Side-chain preferences in a minibinder for 5-hydroxyisourate hydrolase

A tyrosine near the C-terminus marked the chosen site on the target, 5-hydroxyisourate hydrolase from Bacteroidota, and an 88-residue minibinder was modelled against it. All structures and binding effects described here were computed rather than measured.

Target sequence: MKKLFFLLLLCSSLAFSQEKFQLSTHILDISKGTGAPNVEVELRKQDNTNQNWLYVDKKMTDDKGRIKEFLPMNNSNFGIYKLIFKTKPYFANNKQESFYPFIEVVFEIKDNEHYHVPITLSANGYSTYRGN

Starting binder: QEVELVPADAGPNIILIEAEMADGTVRTFVAEQDLSLSDAEIARILRGVLDELYEDFDRIRLYMSPELLERIKRIFDRYGIPHRVRSQ

Co-folded model of the target and the binder:
Amino acid sequence: MKKLFFLLLLCSSLAFSQEKFQLSTHILDISKGTGAPNVEVELRKQDNTNQNWLYVDKKMTDDKGRIKEFLPMNNSNFGIYKLIFKTKPYFANNKQESFYPFIEVVFEIKDNEHYHVPITLSANGYSTYRGN
Amino acid sequence: QEVELVPADAGPNIILIEAEMADGTVRTFVAEQDLSLSDAEIARILRGVLDELYEDFDRIRLYMSPELLERIKRIFDRYGIPHRVRSQ
């Protein structure tokens, strides 16, 4: 009885090892030293045939400026994407004007590894990099 | 984590940040420091930046003018932010 139940639990715990999401991002407000919360980030994928940008999803950054669960993992995610960081309302709420109405970051998913694509942000500058 | 402070020919409010990943990949960032803020506020901001960057990077170097470096060193000493100054 207990040996069979234990074996079933082992099988179910092995099934939890696979990642559910392939993409994450983070916005660091480098002038404040904090994440930028409640920023809308849109994901688009480039159409191979006509170069148009097809809508995939959009999410809000959390209280630490992160989106941890973007783009569900599957075998068909290969392609060219962009993230659109809709940062203008964030700066307006801080009573700041920003040079950028929004920020776009283009990248390519070429394998089944996880991708972390963050930005650092100020009103008049940004940087992006591939993180972990 | 001990950030390295490096003198450089930079603007009076500019901190150039060089961050290195475990695999040796290097990224650079620019921060404009609001010099009108109190030393306590500057310490909070820079500690926050360093804490966030150490999530993705193993080594961080801050390049700034010698004059700004003297102020930042005093702030880091006072507020207990681990650091080391590179001579020259």
């Amino acid at each position: 009885m207990k040996k069979l139940f234990f074996l079933l639990l082992l099988c179910s715990s092995l099934a939890f090892s696979q990642e559910k999401f392939q993409l994450s991002t983070h916005i660091l407000d480098i002038s404040k030293g904090t994440g930028a919360p409640n920023v809308e980030v849109e994901l688009r994928k480039q159409d191979n045939t006509n170069q148009n940008w097809l809508y995939v999803d959009k999410k809000m950054t959390d209280d630490k400026g992160r989106i941890k669960e973007f783009l569900p993992m599957n075998n068909s995610n290969f392609g060219i994407y962009k993230l659109i960081f809709k940062t203008k309302p964030y700066f307006a709420n801080n009573k700041q004007e920003s040079f950028y109405p929004f920020i776009e970051v283009v990248f390519e998913i070429k394998d089944n590894e996880h991708y972390h694509v963050p930005i650092t942000l100020s009103a008049n500058g940004y940087s992006t990099y591939r993180g972990n | 984590q001990e950030v390295e402070l490096v003198p450089a020919d930079a603007g009076p409010n500019i901190i150039l940040i060089e961050a290195e990943m475990a695999d040796g990949t290097v990224r650079t960032f620019v921060a404009e420091q609001d010099l009108s803020l109190s030393d306590a506020e500057i310490a909070r901001i820079l500690r926050g930046v360093l804490d966030e960057l150490y999530e993705d990077f193993d080594r961080i170097r801050l390049y700034m003018s010698p004059e700004l470096l003297e102020r930042i060193k005093r702030i880091f000493d006072r507020y207990g932010i681990p650091h080391r100054v590179r001579s020259q």

The target's Tyr129 met the binder's Met21, Arg27, Phe29, Asp56 and Phe57, while the binder's first helix lay along the target's His26, Leu28, Ile30, Lys32 and Gly33. Every replacement was made in the binder and compared with the current lead, the best design so far.

The first mutant changed methionine 21 to arginine, on the second strand, where methionine rested on the target's Tyr129. Predicted binding essentially went nowhere. Arginine hydrogen-bonded to the target's Arg130 backbone instead, perhaps an even trade.

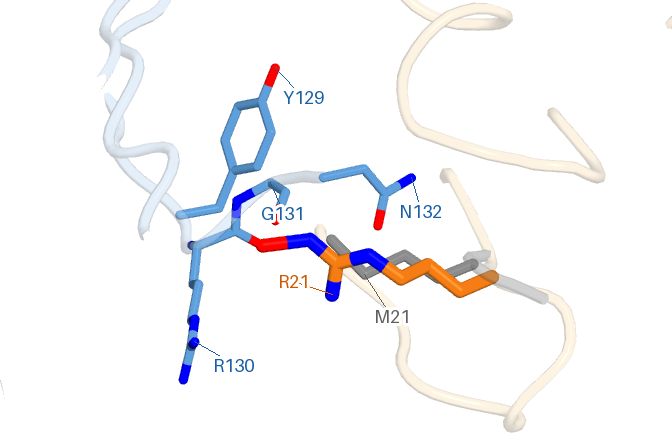
Methionine 21 to arginine near the target's Tyr129 and Arg130, with the old side chain gray, the new orange and target residues blue. Only one of the repeated predictions is pictured each time, with dashes for its possible hydrogen bonds; the text counts only contacts that most of the models share.

The next combined phenylalanine 29 to tyrosine with glutamate 52 to aspartate. The third-strand phenylalanine touched the target's Ile30, Thr120, Ser127 and Tyr129; the helical glutamate lay against Leu28, hydrogen-bonded to His26 and formed a salt bridge with Arg66. Weaker binding was computed, with no reliable placement of the binder. Aspartate's shorter reach may have mattered, but the replacements could not be separated.

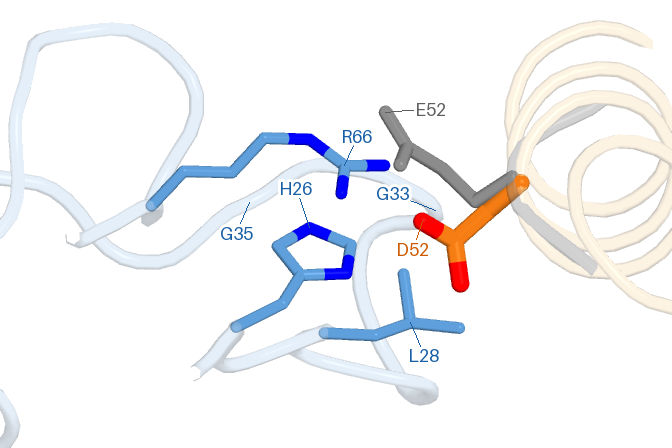
Glutamate 52 to aspartate, overlaid on the earlier pose, near the target's His26, Leu28 and Arg66.

Alanine 31 to glycine altered a third-strand residue with no lasting target contact. The modelling suggested essentially unchanged binding. Glycine made no contact either, so the methyl group seemed dispensable.

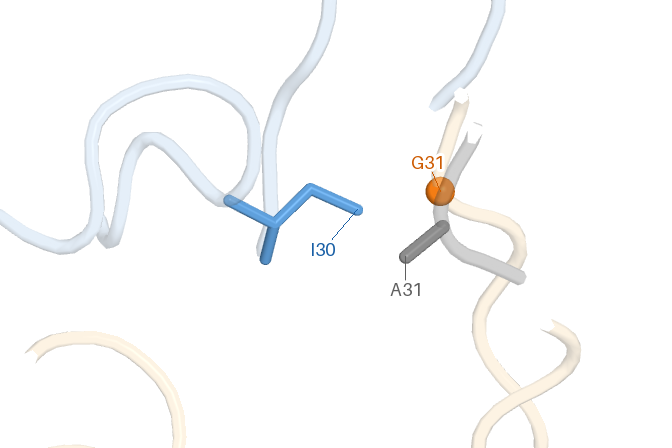
Alanine 31 to glycine near the target's Ile30.

Alanine 31 to asparagine was then paired with glycine 48 to lysine, at a helix position that grazed the target's Gly33. Predicted affinity stood below that of the current lead, and the pose was uncertain. Either larger side chain might have crowded the interface.

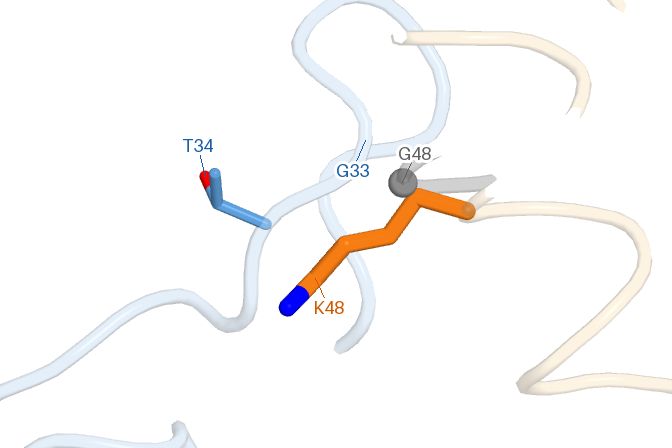
Glycine 48 to lysine near the target's Gly33 and Thr34.

Isoleucine 45 to tyrosine replaced a helix residue lying against the target's Lys32. With tyrosine in place, modelled binding fell. No dependable pose emerged, possibly because the rigid ring fitted poorly beside this target loop.

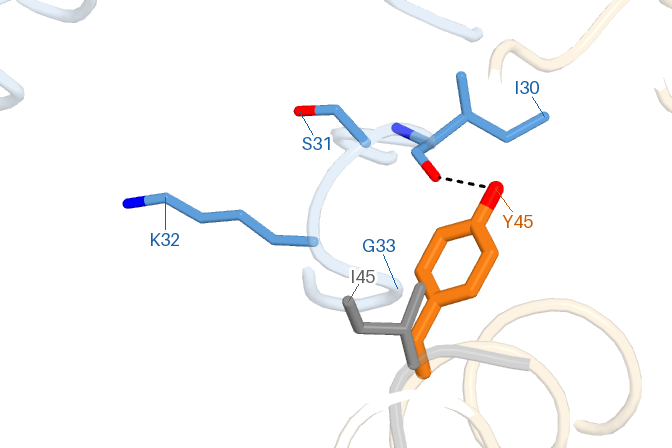
Isoleucine 45 to tyrosine beside the target's Ile30 to Gly33.

Phenylalanine 29 to tryptophan enlarged the ring that met the target's Ile30, Thr120, Ser127 and Tyr129. This pushed predicted binding downward. The binder could not be placed with confidence, and the indole was plausibly too bulky.

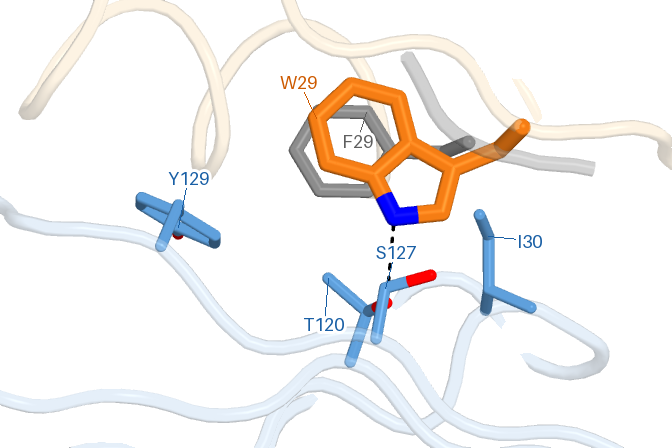
Phenylalanine 29 to tryptophan among the target's Ile30, Thr120, Ser127 and Tyr129.

Phenylalanine 29 to tyrosine returned at that same patch, now with valine 49 to asparagine, where the helix touched the target's Ile30 and Gly33. Computed binding was about unaltered. Tyrosine lost the Ile30 contact, while asparagine kept valine's partners and hydrogen-bonded to the Ile30 backbone. Tyrosine was thus tolerable in this pairing, perhaps through compensation.

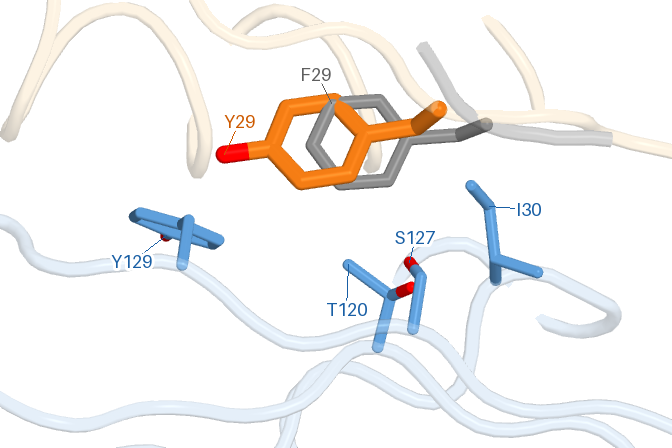
Phenylalanine 29 to tyrosine among the target's Ile30, Thr120, Ser127 and Tyr129.

Arginine 27 to asparagine shortened a third-strand residue resting on the target's Tyr129. The prediction indicated better binding, and this mutant became the current lead. Asparagine touched the same tyrosine, so contacts did not explain the gain; removing positive charge near the target's Arg130 may have helped.

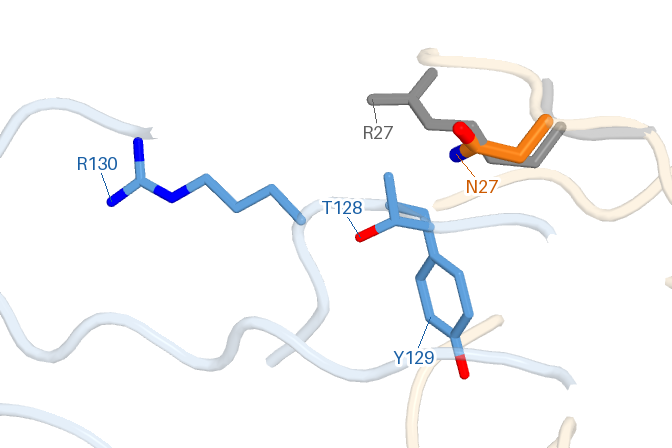
Arginine 27 to asparagine near the target's Tyr129 and Arg130.

Isoleucine 45 to glutamine accompanied phenylalanine 57 to methionine, at helix and loop positions touching the target's Lys32 and Tyr129, respectively. Expected affinity stood about level with the current lead's. Glutamine met the target's Ser31 and Lys32 and hydrogen-bonded to the Ile30 backbone, and methionine kept Tyr129. Among other shifts, the binder's Asp56 left Tyr129 for a salt bridge with Arg66, so gains and losses may have cancelled.

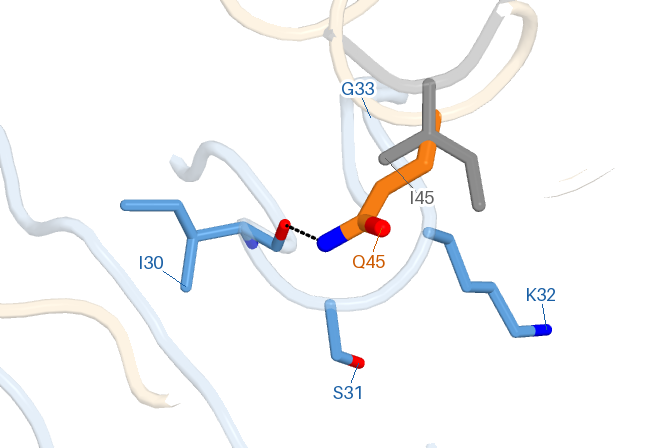
Isoleucine 45 to glutamine beside the target's Ile30 to Gly33.

Valine 49 to isoleucine came with glutamate 52 to threonine. Valine touched the target's Ile30, and glutamate engaged His26, Leu28 and Arg66. With both in place, predicted binding rose, and the pair was carried forward. Isoleucine stayed on Ile30, while threonine packed against His26 and Leu28 without glutamate's polar bonds. The binder's Glu55 took over the Arg66 salt bridge, and its Asp56 hydrogen-bonded to the target's Asn132 backbone. Closer nonpolar packing was a possible cause, though neither replacement could be credited alone.

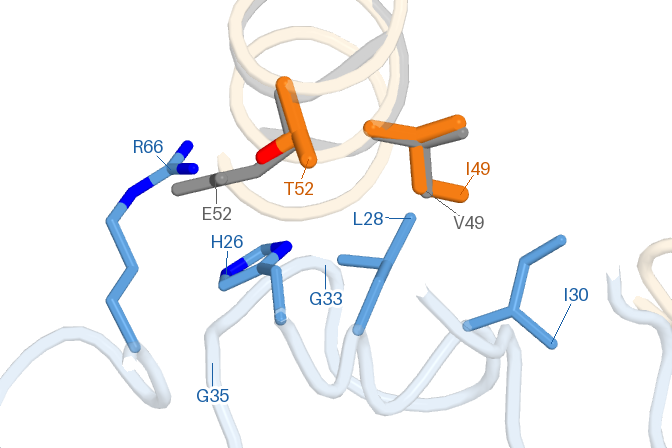
Glutamate 52 to threonine and valine 49 to isoleucine near the target's His26, Leu28, Ile30 and Arg66.

Methionine 21 to arginine was tried again, with methionine now lying against the target's Gly131. This time it moved predicted binding upward and was retained. Arginine hydrogen-bonded to the target's Arg130 backbone despite their like charges, and the backbone of the binder's Glu55 bonded to Asn132. The intervening replacements had perhaps left arginine less to displace, since methionine no longer rested on Tyr129.

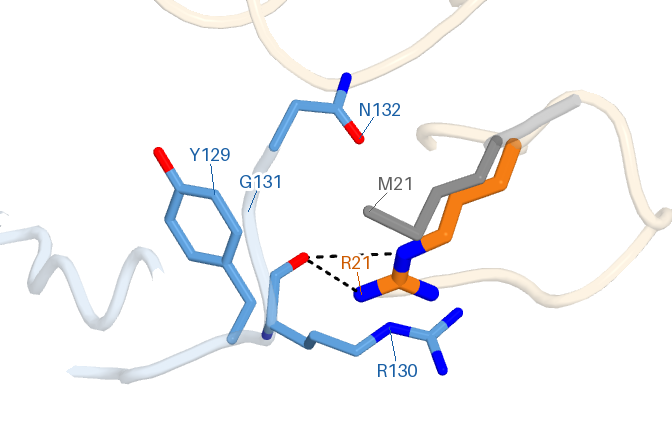
Methionine 21 to arginine near the target's Arg130, Gly131 and Asn132.

Threonine 52 to arginine lengthened the side chain lying on the target's His26 and Leu28. The calculation gave weaker binding. Arginine kept both contacts and hydrogen-bonded to the target's His26 and His116, but repulsion from nearby Arg66 probably outweighed these bonds.

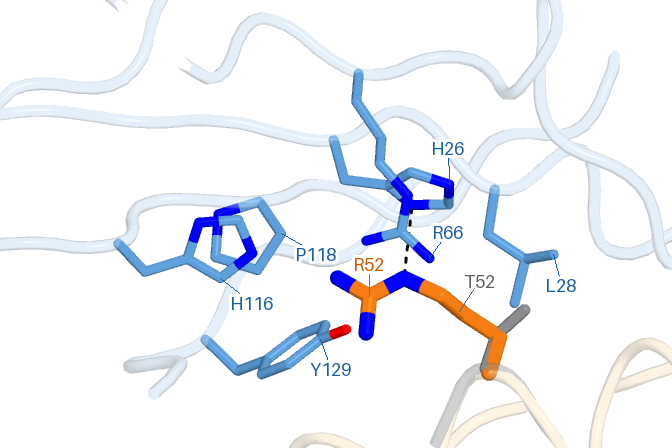
Threonine 52 to arginine near the target's His26, Leu28, Arg66 and His116.

Phenylalanine 29 to histidine changed the ring that now touched the target's Thr120 and Tyr129. The model suggested poorer binding. Histidine kept Tyr129 and hydrogen-bonded to Thr120, which apparently did not repay the cost of burying a small polar ring.

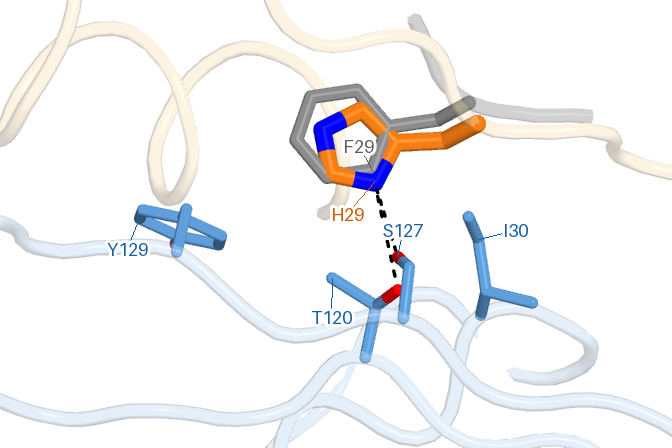
Phenylalanine 29 to histidine near the target's Thr120 and Tyr129.

Glycine 48 to leucine added a side chain where the helix only brushed the target's Gly33. Predicted affinity stood far below that of the current lead. Leucine and the binder's Ile49 both packed against Gly33, so a shortage of contacts was not the explanation. Bulk here may have hindered the helix's close approach, consistent with the earlier lysine-containing mutant.

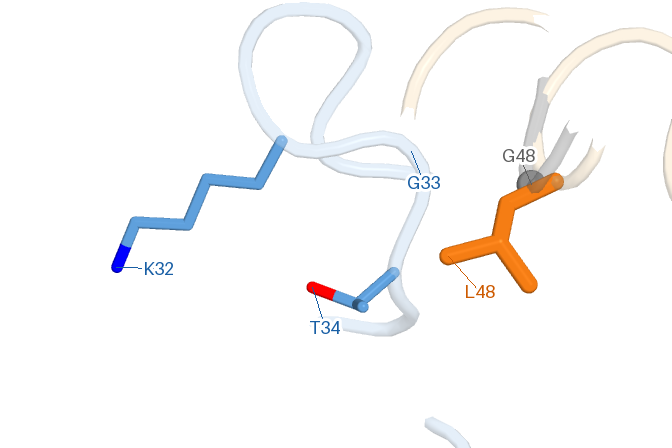
Glycine 48 to leucine near the target's Lys32, Gly33 and Thr34.

Phenylalanine 29 to methionine removed the ring from the target's Thr120 and Tyr129. Modelled binding stayed roughly level. Methionine kept only Tyr129, but the binder's Ala31 reached the target's Ile30 and its Leu53 reached Tyr129. A flexible hydrophobic chain apparently sufficed.

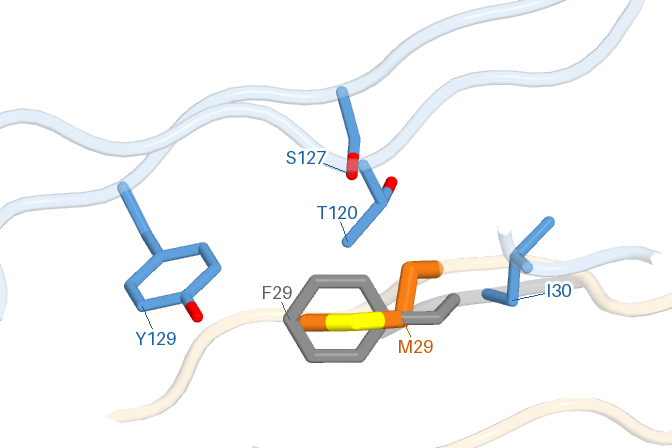
Phenylalanine 29 to methionine near the target's Ile30, Thr120 and Tyr129.

Arginine 21 to isoleucine replaced the residue bonded to the target's Arg130 backbone. This drove predicted binding sharply downward. Isoleucine touched the target's Asn132, and both the Arg130 bond and the bond from the binder's Glu55 to Asn132 disappeared. Since methionine had also lacked these bonds, isoleucine's short, branched shape may have added to the penalty.

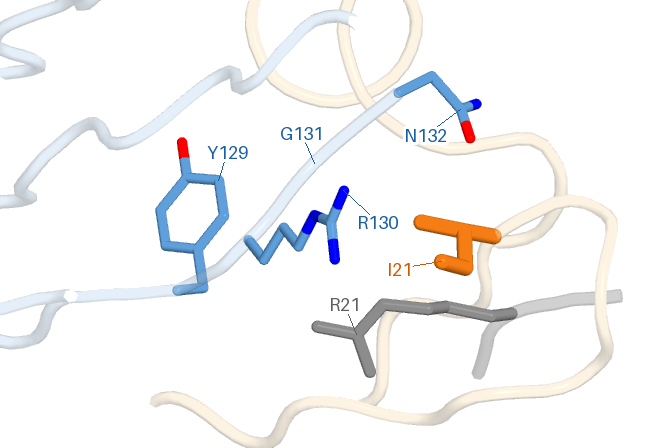
Arginine 21 to isoleucine near the target's Arg130, Gly131 and Asn132.

Tyrosine 79 to asparagine altered a second-helix residue without persistent target contacts. Computed binding was much the same. Asparagine likewise stayed clear of the target.

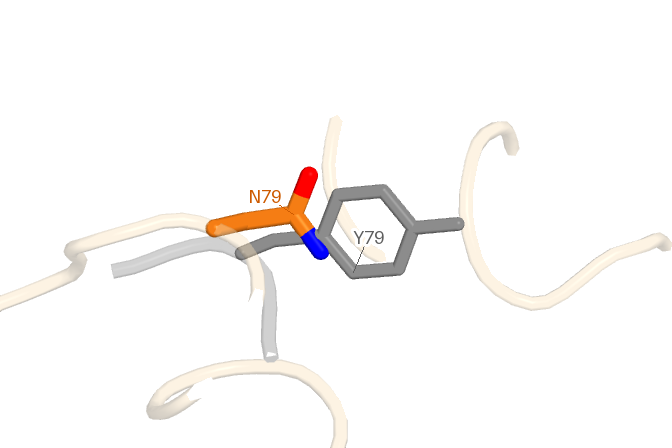
Tyrosine 79 to asparagine, with no target residue near enough to draw.

Aspartate 56 to asparagine neutralised a helix residue that touched the target's Tyr129 and Gly131 and hydrogen-bonded to the Asn132 backbone. The prediction pointed to little change in binding. Asparagine preserved all these contacts, implying that the charge was unnecessary.

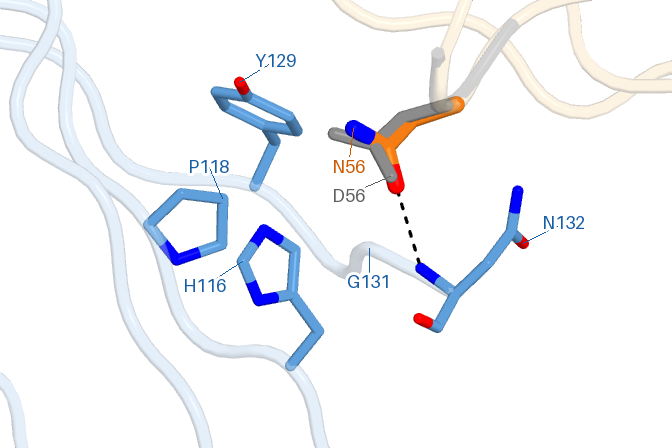
Aspartate 56 to asparagine near the target's Tyr129, Gly131 and Asn132.

The best design overall carried arginine 27 to asparagine, valine 49 to isoleucine, glutamate 52 to threonine and methionine 21 to arginine. It was predicted to bind far better than the starting design, with a confidently modelled interface.

Final binder: QEVELVPADAGPNIILIEAERADGTVNTFVAEQDLSLSDAEIARILRGILDTLYEDFDRIRLYMSPELLERIKRIFDRYGIPHRVRSQ

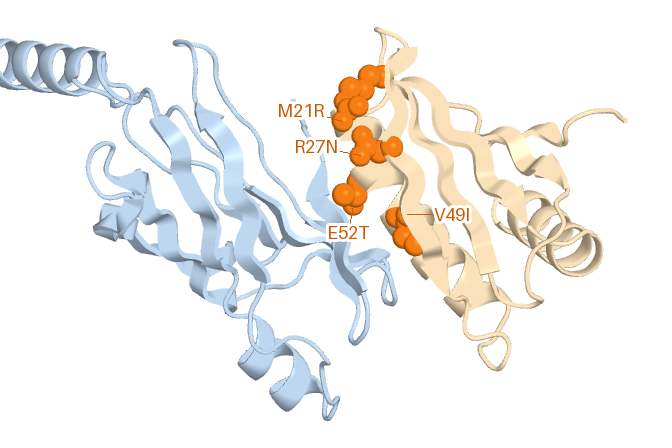
The final complex, with the target pale blue, the binder pale orange and the side chains differing from the start as orange spheres.

The predictions favoured surrounding the target's Tyr129 with the binder's Asn27, a medium-sized hydrophobic residue at 29 (phenylalanine or methionine), aspartate or asparagine at 56, and Phe57. Along the helix they favoured Ile45 against the target's Lys32, glycine at 48, and the pairing of Ile49 and Thr52 against Ile30, His26 and Leu28. Once the other replacements were present, they preferred arginine at 21 to reach the target's Arg130 backbone, while the binder's acidic Asp23 and Glu55 paired with the target's Arg130 and Arg66. They disfavoured tryptophan or histidine at binder position 29, tyrosine at 45, bulk at 48, arginine at 52 and isoleucine at 21.